# Fitting a nanobody to a HicA family toxin

How does a binder hold a surface that mixes greasy side chains, charged groups and exposed backbone? That is the problem at this site, part helix and part loop, on a type II toxin-antitoxin system HicA family toxin from Actinomycetota. Covering nonpolar surface generally pays, but polar groups taken out of water need new partners.

Here is the target: MAHDTTGPEPTTLNNHHLDTLTAIYSHPTSGNIRWADVESLLGAVGNITEKHDGKFLVKVGAETETIERPKSKDVDVQLIVDLRRMLRNAGYEPQQPGTEV

And here is the starting nanobody: QWQLVESGGGLVQAGGSLRLSCTASGFTFSSFAMGWYRQTAGNEREWVAAIDTGGSTYYADSVKGRFTISRDNAKNTVYLQMNSLKPEDTAVYYCAAAQFRNRNGEFLYKYWGQGTPVTVSS

A model of the two together, with the target as the first chain:
């Protein structure tokens, strides 16, 4: 089974992944997003590997980033901002409302 | 709490027409693409039609020219007008809503209705 993020990614996200996506993009920024849920989402849309130093190597679309293990079970605001950028660049962005008058 | 409620299903003779409705609440309807799926017993759900937030419409080949999807954002409602119905259109029809696309441009449906049964008799 390939763990490479350079090939096509068949993307059937389960409802829990979609809940996590929704929470990441929520306004105001949520303080209740669990790292475990983010890790699961990142594994579904891309690749996430824990390095021996305890950091995470994340590949989503063309993005590759090293992320520190969060100090608590919930992700902080800066990580949420970084996640939005990574996911947006990988094509996982909320649709804009239709044209208004 | 979000809700999608389908209506308009029933029994119709082949060649007939039905209009399905799906009314949404509990989320910003205009920010979601809407879709219709159908399912026969023992089979996976089959995509039927979709309409994006800008009003662009998409159809499965099996229904092109016979079915029309539309939306009314003021009423939080998506419609499926089904004309020239055939016995193979018999199924439970589900409304679905998607806020996101995957990188292939496919809608990632999160919210699903309870379904409305449609039976087309010969």
């Amino acid at each position: 089974m390939a763990h490479d993020t350079t090939g096509p990614e068949p993307t059937t996200l389960n409802n829990h992944h979609l809940d996590t996506l929704t929470a990441i993009y929520s306004h105001p920024t949520s303080g209740n997003i669990r790292w475990a849920d983010v890790e699961s989402l990142l594994g579904a849309v891309g690749n996430i590997t824990e390095k021996h130093d305890g950091k995470f190597l994340v590949k989503v679309g063309a993005e590759t980033e090293t992320i520190e293990r969060p100090k608590s079970k919930d992700v902080d605001v800066q990580l949420i901002v970084d996640l939005r950028r990574m996911l947006r660049n990988a094509g996982y962005e909320p649709q804009q409302p239709g044209t208004e008058v | 709490q979000w809700q999608l409620v389908e209506s308009g299903g029933g029994l119709v003779q082949a060649g007939g027409s039905l209009r399905l409705s799906c009314t949404a609440s509990g989320f910003t309807f205009s920010s979601f693409a809407m879709g219709w799926y159908r399912q026969t017993a023992g089979n996976e759900r089959e995509w039927v039609a979709a309409i994006d937030t800008g009003g662009s419409t998409y159809y499965a080949d099996s229904v092109k020219g016979r079915f029309t999807i539309s939306r009314d954002n003021a009423k939080n409602t998506v419609y499926l007008q089904m004309n020239s119905l055939k016995p193979e259109d018999t199924a439970v029809y589900y409304c679905a809503a998607a806020q996101f696309r995957n990188r292939n441009g496919e809608f990632l449906y999160k919210y699903w209705g309870q379904g409305t049964p449609v039976t087309v008799s010969s």

Numbering runs sequentially along each chain, with no antibody scheme. All the structures are computed, and each effect comes from comparing predicted interfaces, with nothing measured.

At the outset, the binder's CDR3 loop meets a target helix and the stretch from Tyr92 to Gln95, while CDR1 and CDR2 touch the residues just beyond.

## Lysine 110 to arginine

We begin in CDR3 by changing lysine 110 to arginine, and the candidate is predicted to bind far more tightly. Both residues lie against the target's Leu18 and form a salt bridge with Asp19. Arginine also reaches the target's Asn15, while lysine's hydrogen bond to Thr22 passes to the binder's Gln99. The broad, flat guanidinium group may cover this helix better. This becomes the best design so far.

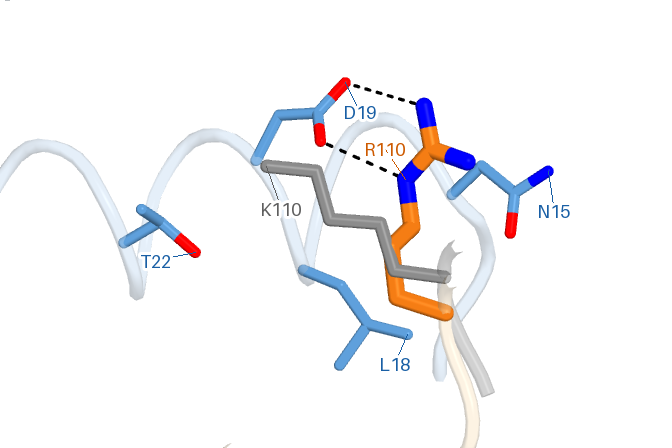
Lysine 110 (gray) to arginine (orange), with the target's Asn15, Leu18, Asp19 and Thr22 in blue. Only one of the repeated predictions is pictured each time, with dashes for its possible hydrogen bonds; the text follows the consensus of the predictions, so the two can differ.

## Phenylalanine 100 to glutamine

Changing phenylalanine 100 to glutamine, also in CDR3, makes predicted binding far weaker. The ring sits among the target's Leu21, Thr22, Tyr25, Glu93 and Pro94. With glutamine, no reliable arrangement of the complex emerges, so we can only infer that a polar amide suits this largely nonpolar patch poorly. Phenylalanine stays.

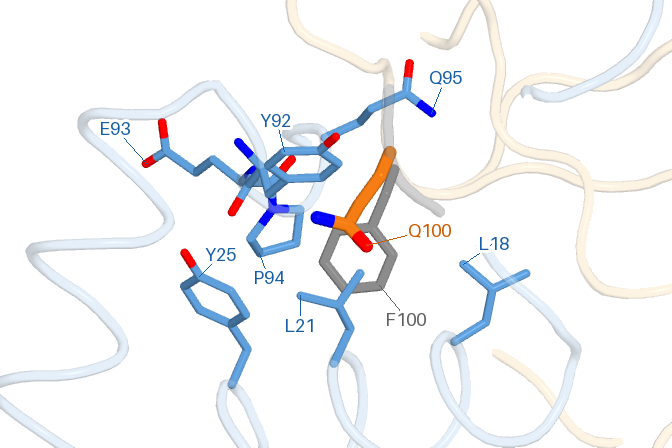
Phenylalanine 100 to glutamine, overlaid on the earlier pose near the target's Leu21, Tyr25 and Pro94.

## Tyrosine 109 to threonine

This candidate changes CDR3's tyrosine 109 to threonine and is predicted to bind more weakly. Either residue only grazes the target's Leu18. The binder shifts, bringing its Ala33 against the target's Gln95, but the contacts do not explain the loss. We keep tyrosine.

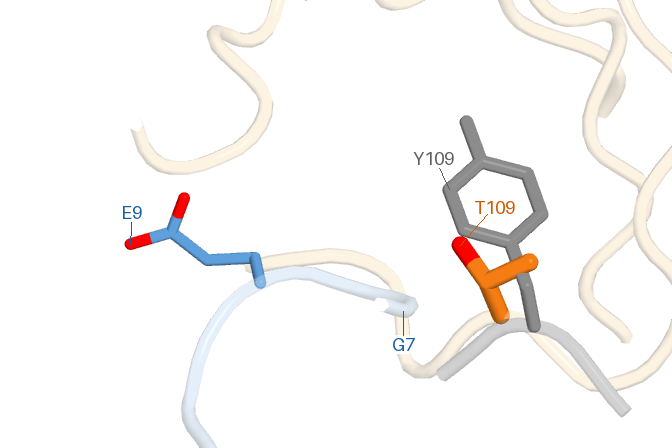
Tyrosine 109 to threonine, with the target's Gly7 and Glu9.

## Serine 30 to methionine

In CDR1, changing serine 30 to methionine leaves predicted binding about the same. Serine here merely brushes the target's Pro97 and Gly98, whereas methionine rests on Pro97. Meanwhile the binder's Trp47 leaves the target's Gly7, perhaps offsetting the new contact. The change is not retained.

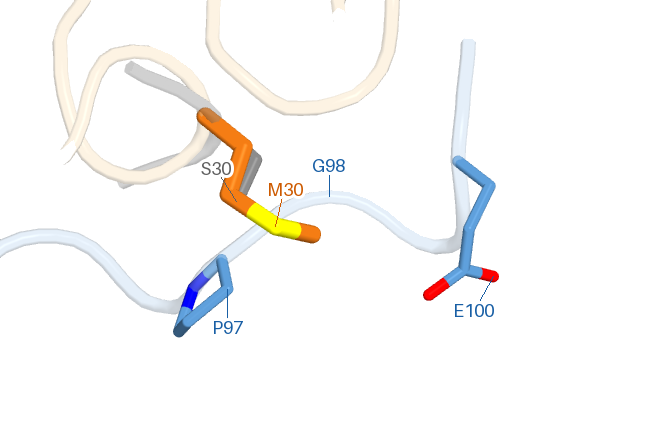
Serine 30 to methionine, beside the target's Pro97, Gly98 and Glu100.

## Arginine 110 to glutamine

When we change arginine 110 to glutamine, the nanobody is predicted to bind more weakly. Glutamine still meets the target's Leu18 and hydrogen-bonds to Thr22 in place of the binder's Gln99. But it loses the target's Asn15 and, being neutral, the salt bridge with Asp19, which probably contributes to the decline. Arginine remains.

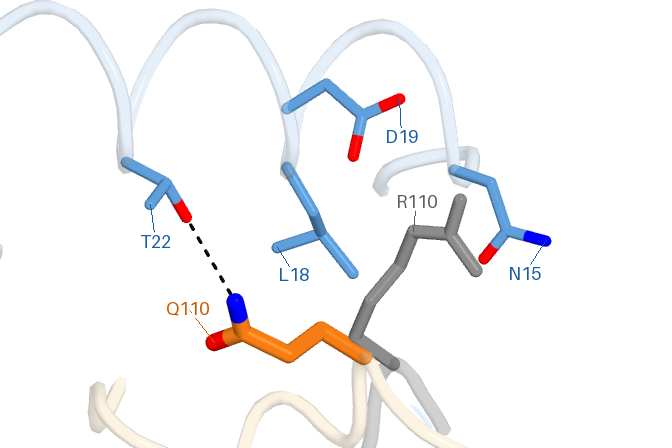
Arginine 110 to glutamine, with the target's Asn15, Leu18, Asp19 and Thr22.

## Tyrosine 58 to phenylalanine

Over in CDR2, tyrosine 58 to phenylalanine makes little difference to predicted binding. Without its hydroxyl, the ring trades contact with the target's Asp4 for Ala2 and His3, apparently an even exchange. We continue with tyrosine.

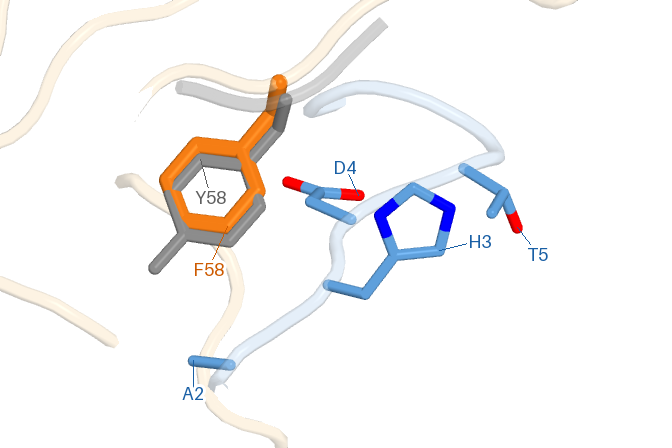
Tyrosine 58 to phenylalanine, near the target's Ala2, His3 and Asp4.

## Alanine 98 to tyrosine

A candidate changing alanine 98 to tyrosine in CDR3 is predicted to bind far more weakly. Alanine's backbone hydrogen-bonds to the target's Gln95, while the tyrosine version cannot be placed with confidence. There may simply be no room for a ring, and alanine stays.

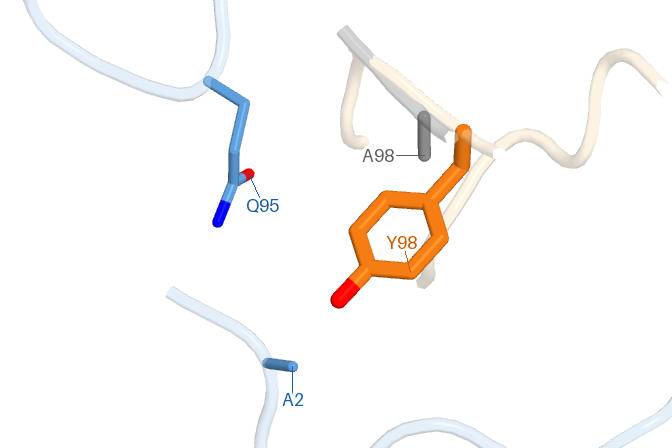
Alanine 98 to tyrosine, with the target's Ala2 and Gln95.

## Tyrosine 58 to histidine

Change tyrosine 58 to histidine, and the nanobody is predicted to bind about as tightly as before. Tyrosine leans on the target's Asp4, whereas histidine only skims Ala2. The binder moves, and its Arg103 gains a hydrogen bond to the backbone of the target's Val45. Position 58 seems tolerant of different rings, and we leave it as tyrosine.

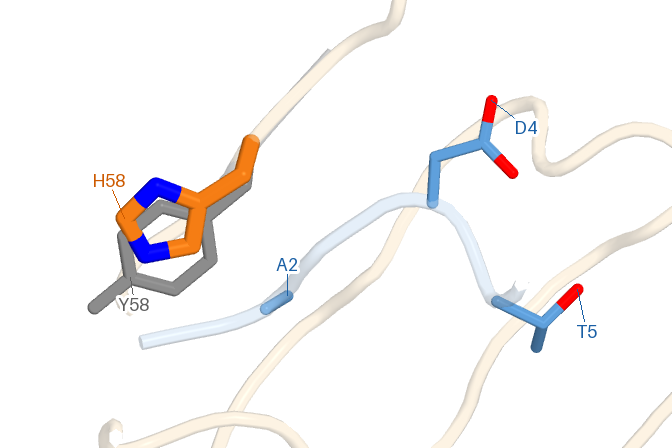
Tyrosine 58 to histidine, near the target's Ala2, Asp4 and Thr5.

## Glutamine 99 to leucine

Predicted binding holds roughly steady when we change CDR3's glutamine 99 to leucine. The backbone hydrogen bond with the target's Gln95 survives, and nonpolar contact with Pro94 may compensate for the lost bond to Thr22. Elsewhere, the binder's Glu106 approaches the target's like-charged Glu9, and the binder's Asn102 leaves the target's Tyr92. We retain glutamine.

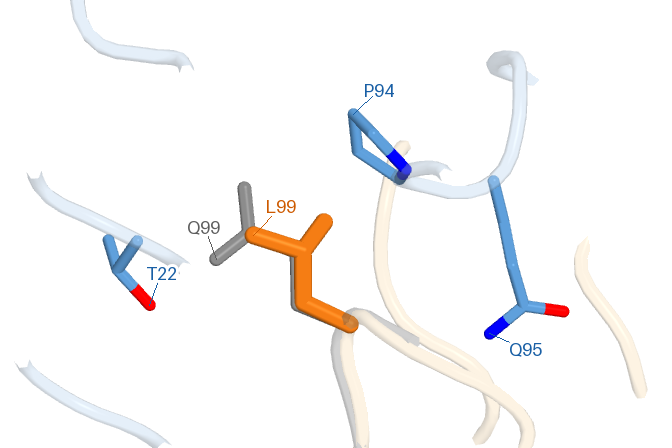
Glutamine 99 to leucine, with the target's Thr22, Pro94 and Gln95.

## Phenylalanine 107 to asparagine

This candidate changes CDR3's phenylalanine 107 to asparagine and is predicted to bind more tightly. Where the ring rests against the target's Gln95, asparagine hydrogen-bonds to it, and its backbone bonds to the target's His3. The binder resettles, so its Arg101 also touches and hydrogen-bonds to Gln95.

These polar partnerships seem to outweigh the losses: the binder's Trp47 leaves the target's Gly7, and the binder's Asn102 and Leu108 leave the target's Tyr92. The best design so far now carries Asn107 and Arg110.

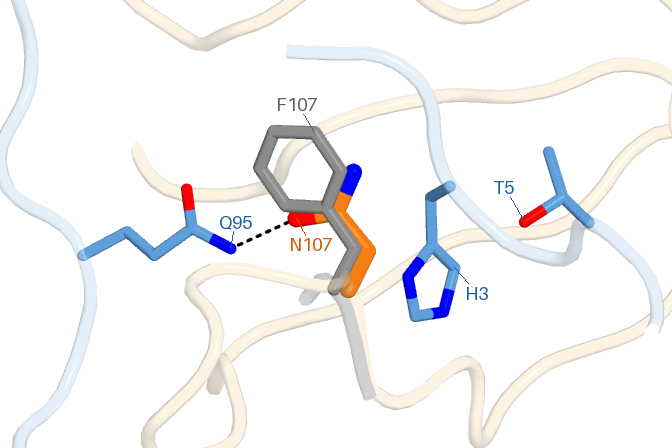
Phenylalanine 107 to asparagine, beside the target's His3, Thr5 and Gln95.

## Arginine 101 to tyrosine

Changing arginine 101 to tyrosine in CDR3 weakens predicted binding. Tyrosine touches the target's His3, Glu93 and Gln95 and pairs backbones with Glu93, but lacks arginine's hydrogen bond to Gln95. The binder's Ala33 and Thr53 gain contact with that glutamine, and its Asn102 with the target's Tyr92. Yet Thr53 loses its packing on the target's Gln96 and Pro97 and its backbone bond with Gly98. The new contacts apparently cannot replace the old, so arginine stays.

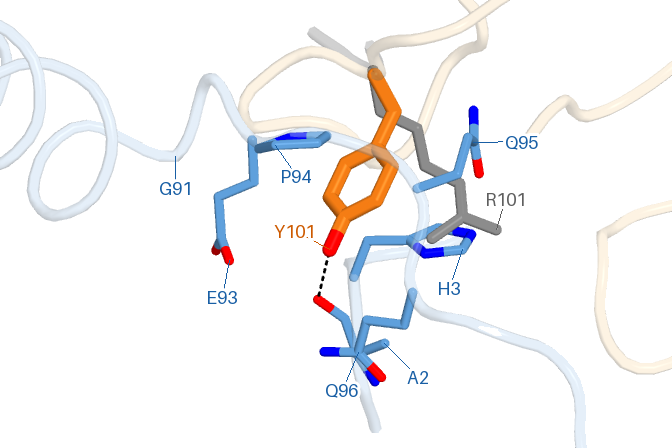
Arginine 101 to tyrosine, with the target's His3, Glu93 and Gln95.

## Glutamine 99 to threonine

With the change of glutamine 99 to threonine, the nanobody is predicted to bind far more weakly. Glutamine now hydrogen-bonds to the target's Thr22, lies against Pro94 and pairs backbones with Gln95. Threonine yields no trustworthy complex. Since leucine is tolerated in the earlier design, the trouble may be threonine's shorter reach or its branching beside the backbone. We keep glutamine.

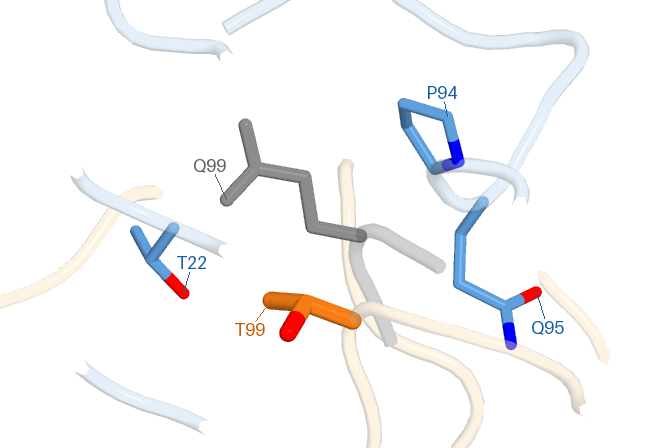
Glutamine 99 to threonine, near the target's Thr22, Pro94 and Gln95.

## Threonine 53 to serine

In CDR2, threonine 53 to serine gives a candidate predicted to bind more weakly. Threonine fits against the target's Gln96 and Pro97 and hydrogen-bonds to the backbone at Gln96 and Gly98. Serine keeps the hydroxyl yet hardly reaches the target's Gln95 and Gln96, suggesting that threonine's methyl helps seat the residue. Threonine remains.

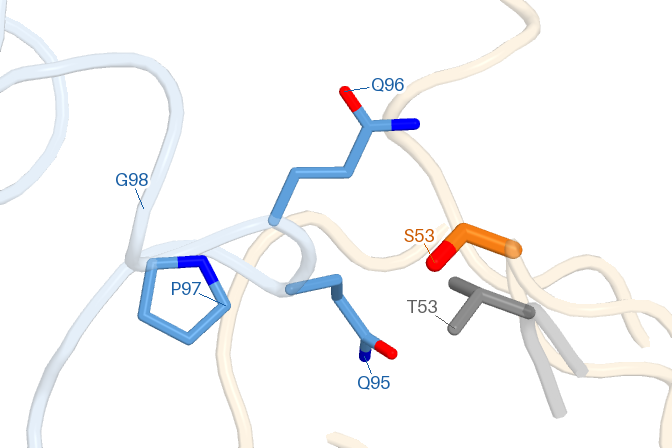
Threonine 53 to serine, along the target's Gln95 through Gly98.

## Phenylalanine 100 to tyrosine

Now we change phenylalanine 100 to tyrosine, and predicted binding falls sharply. Just one hydroxyl is added, but the ring's fit against the target's Leu21, Thr22, Tyr25, Glu93 and Pro94 gives way to an uncertain placement. Together with glutamine, this suggests a snug patch that accommodates polar groups poorly. We keep phenylalanine.

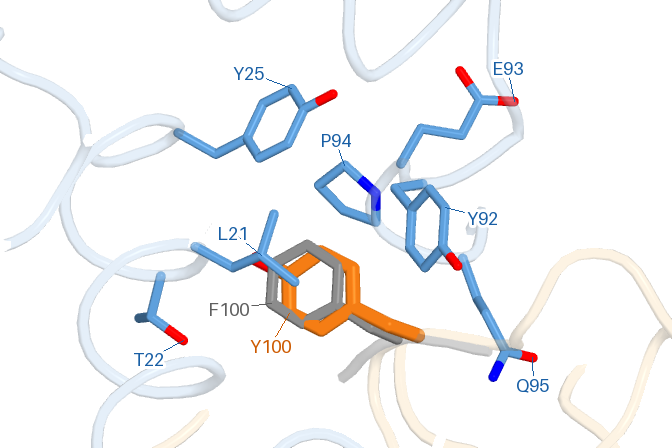
Phenylalanine 100 to tyrosine, among the target's Leu21, Thr22, Tyr25 and Pro94.

## Threonine 53 to histidine

The candidate changing threonine 53 to histidine is predicted to bind more weakly. Histidine touches the target's Gln95 and bonds to its backbone, giving up threonine's hold on Gln96 through Gly98. As the binder shifts, its Ser31 hydrogen-bonds to the target's Gln96 and its Leu108 meets the target's Tyr92. Threonine seems to fit better than either the smaller or the larger substitute, and it stays.

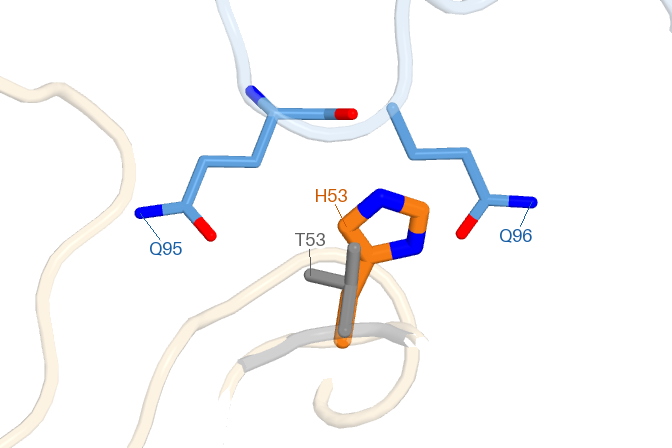
Threonine 53 to histidine, with the old binder overlaid on the new pose by the target's Gln95 and Gln96.

## Tyrosine 109 to leucine

For tyrosine 109 to leucine, the prediction is much weaker binding. Tyrosine now rests on the target's His3, while leucine leaves the complex unresolved. Since threonine also falls short here, before that contact exists, the ring may help shape CDR3 itself. We retain tyrosine.

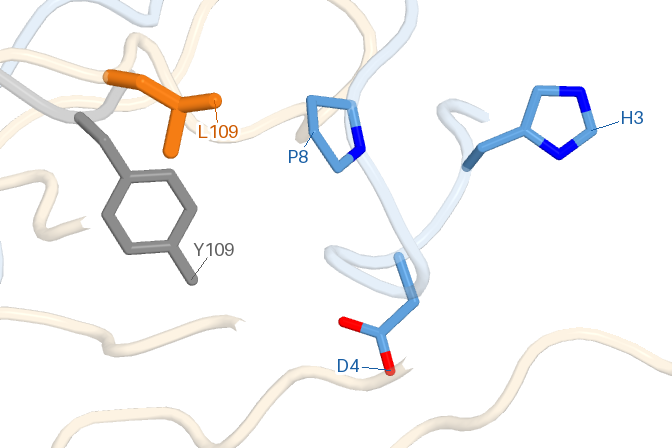
Tyrosine 109 to leucine, with the target's His3, Asp4 and Pro8.

## Arginine 110 to lysine

Changing arginine 110 to lysine gives a nanobody predicted to bind far more weakly. Lysine touches the target's Leu18 and Asp19 and keeps the salt bridge, but misses Asn15. The binder's Gln99 loses its bond to the target's Thr22, although the binder's Leu108 regains the target's Tyr92. Positive charge alone appears insufficient, so arginine remains.

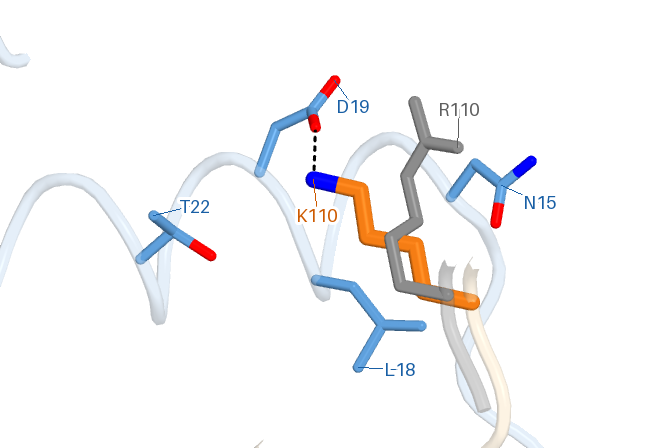
Arginine 110 to lysine, beside the target's Asn15, Leu18, Asp19 and Thr22.

## Arginine 110 to tryptophan

Predicted binding drops steeply when we change arginine 110 to tryptophan. No dependable structure replaces arginine's contacts with the target's Asn15, Leu18 and Asp19. Tryptophan is flat too, but presumably lacks the charge and flexible reach that suit this helix. We keep arginine.

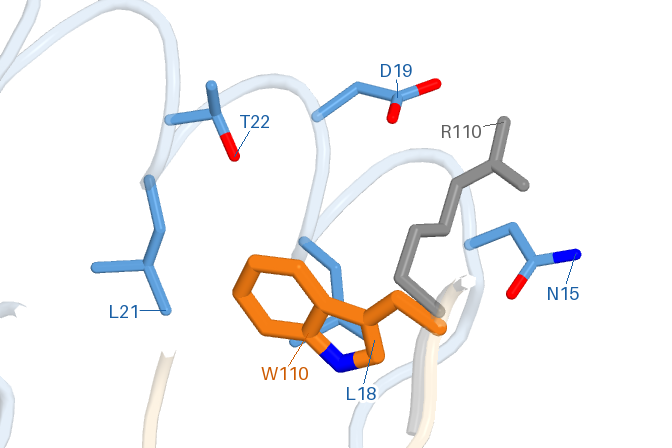
Arginine 110 to tryptophan, overlaid on the earlier pose near the target's Asn15, Leu18 and Asp19.

## Asparagine 107 to leucine

This candidate changes asparagine 107 to leucine and is predicted to bind more weakly. Hydrogen bonds to the target's His3 and Gln95 give way to glancing contact with Ala2 and Gln95. The binder's Tyr58 picks up the target's His3, while the binder's Gln99 loses its bond to the target's Thr22. Leucine is similar in size to asparagine, which points to the amide's polarity as the useful feature. Asparagine stays.

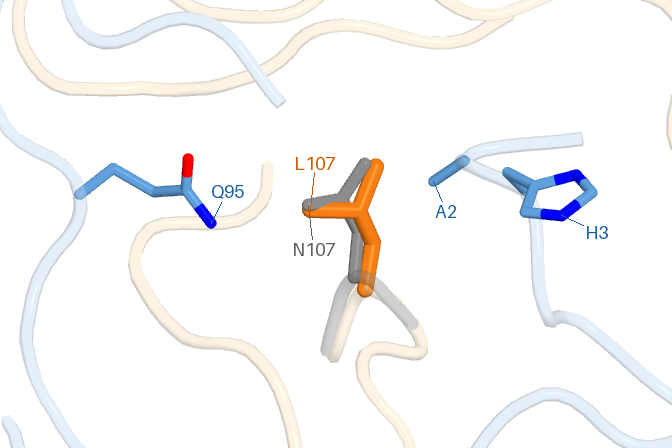
Asparagine 107 to leucine, with the target's Ala2, His3 and Gln95.

## What this target wants

The best design overall is: QWQLVESGGGLVQAGGSLRLSCTASGFTFSSFAMGWYRQTAGNEREWVAAIDTGGSTYYADSVKGRFTISRDNAKNTVYLQMNSLKPEDTAVYYCAAAQFRNRNGENLYRYWGQGTPVTVSS

It combines lysine 110 to arginine with phenylalanine 107 to asparagine and is predicted to bind far more tightly than the start, though confidence in its modelled interface is only moderate.

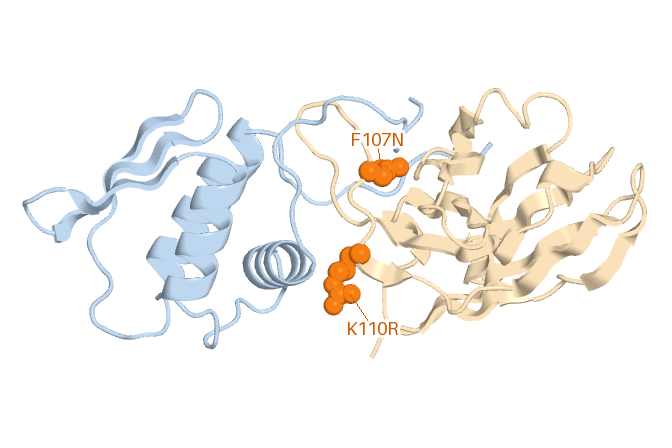
The whole final complex, with the target pale blue, the binder pale orange and its changed side chains, Asn107 and Arg110, as orange spheres.

The predictions favor an interface carried mainly by CDR3. Against the target's helix, they favor phenylalanine at binder position 100 for the patch around Leu21 and Tyr25, and arginine at 110 to span Asn15, Leu18 and Asp19. Around the target's Gln95, they favor hydrogen-bonding side chains, the binder's Arg101 and Asn107, with CDR2's Thr53 holding the loop just beyond.

In support, they favor a small residue at binder position 98, glutamine or possibly leucine at 99, and tyrosine at 109, while positions 30 and 58 tolerate the changes tried. They argue against polar groups at 100, bulk at 98, threonine at 99, nonpolar side chains at 107, and losing the ring at 109. Even close substitutes, serine at 53 or lysine at 110, are predicted to bind more weakly.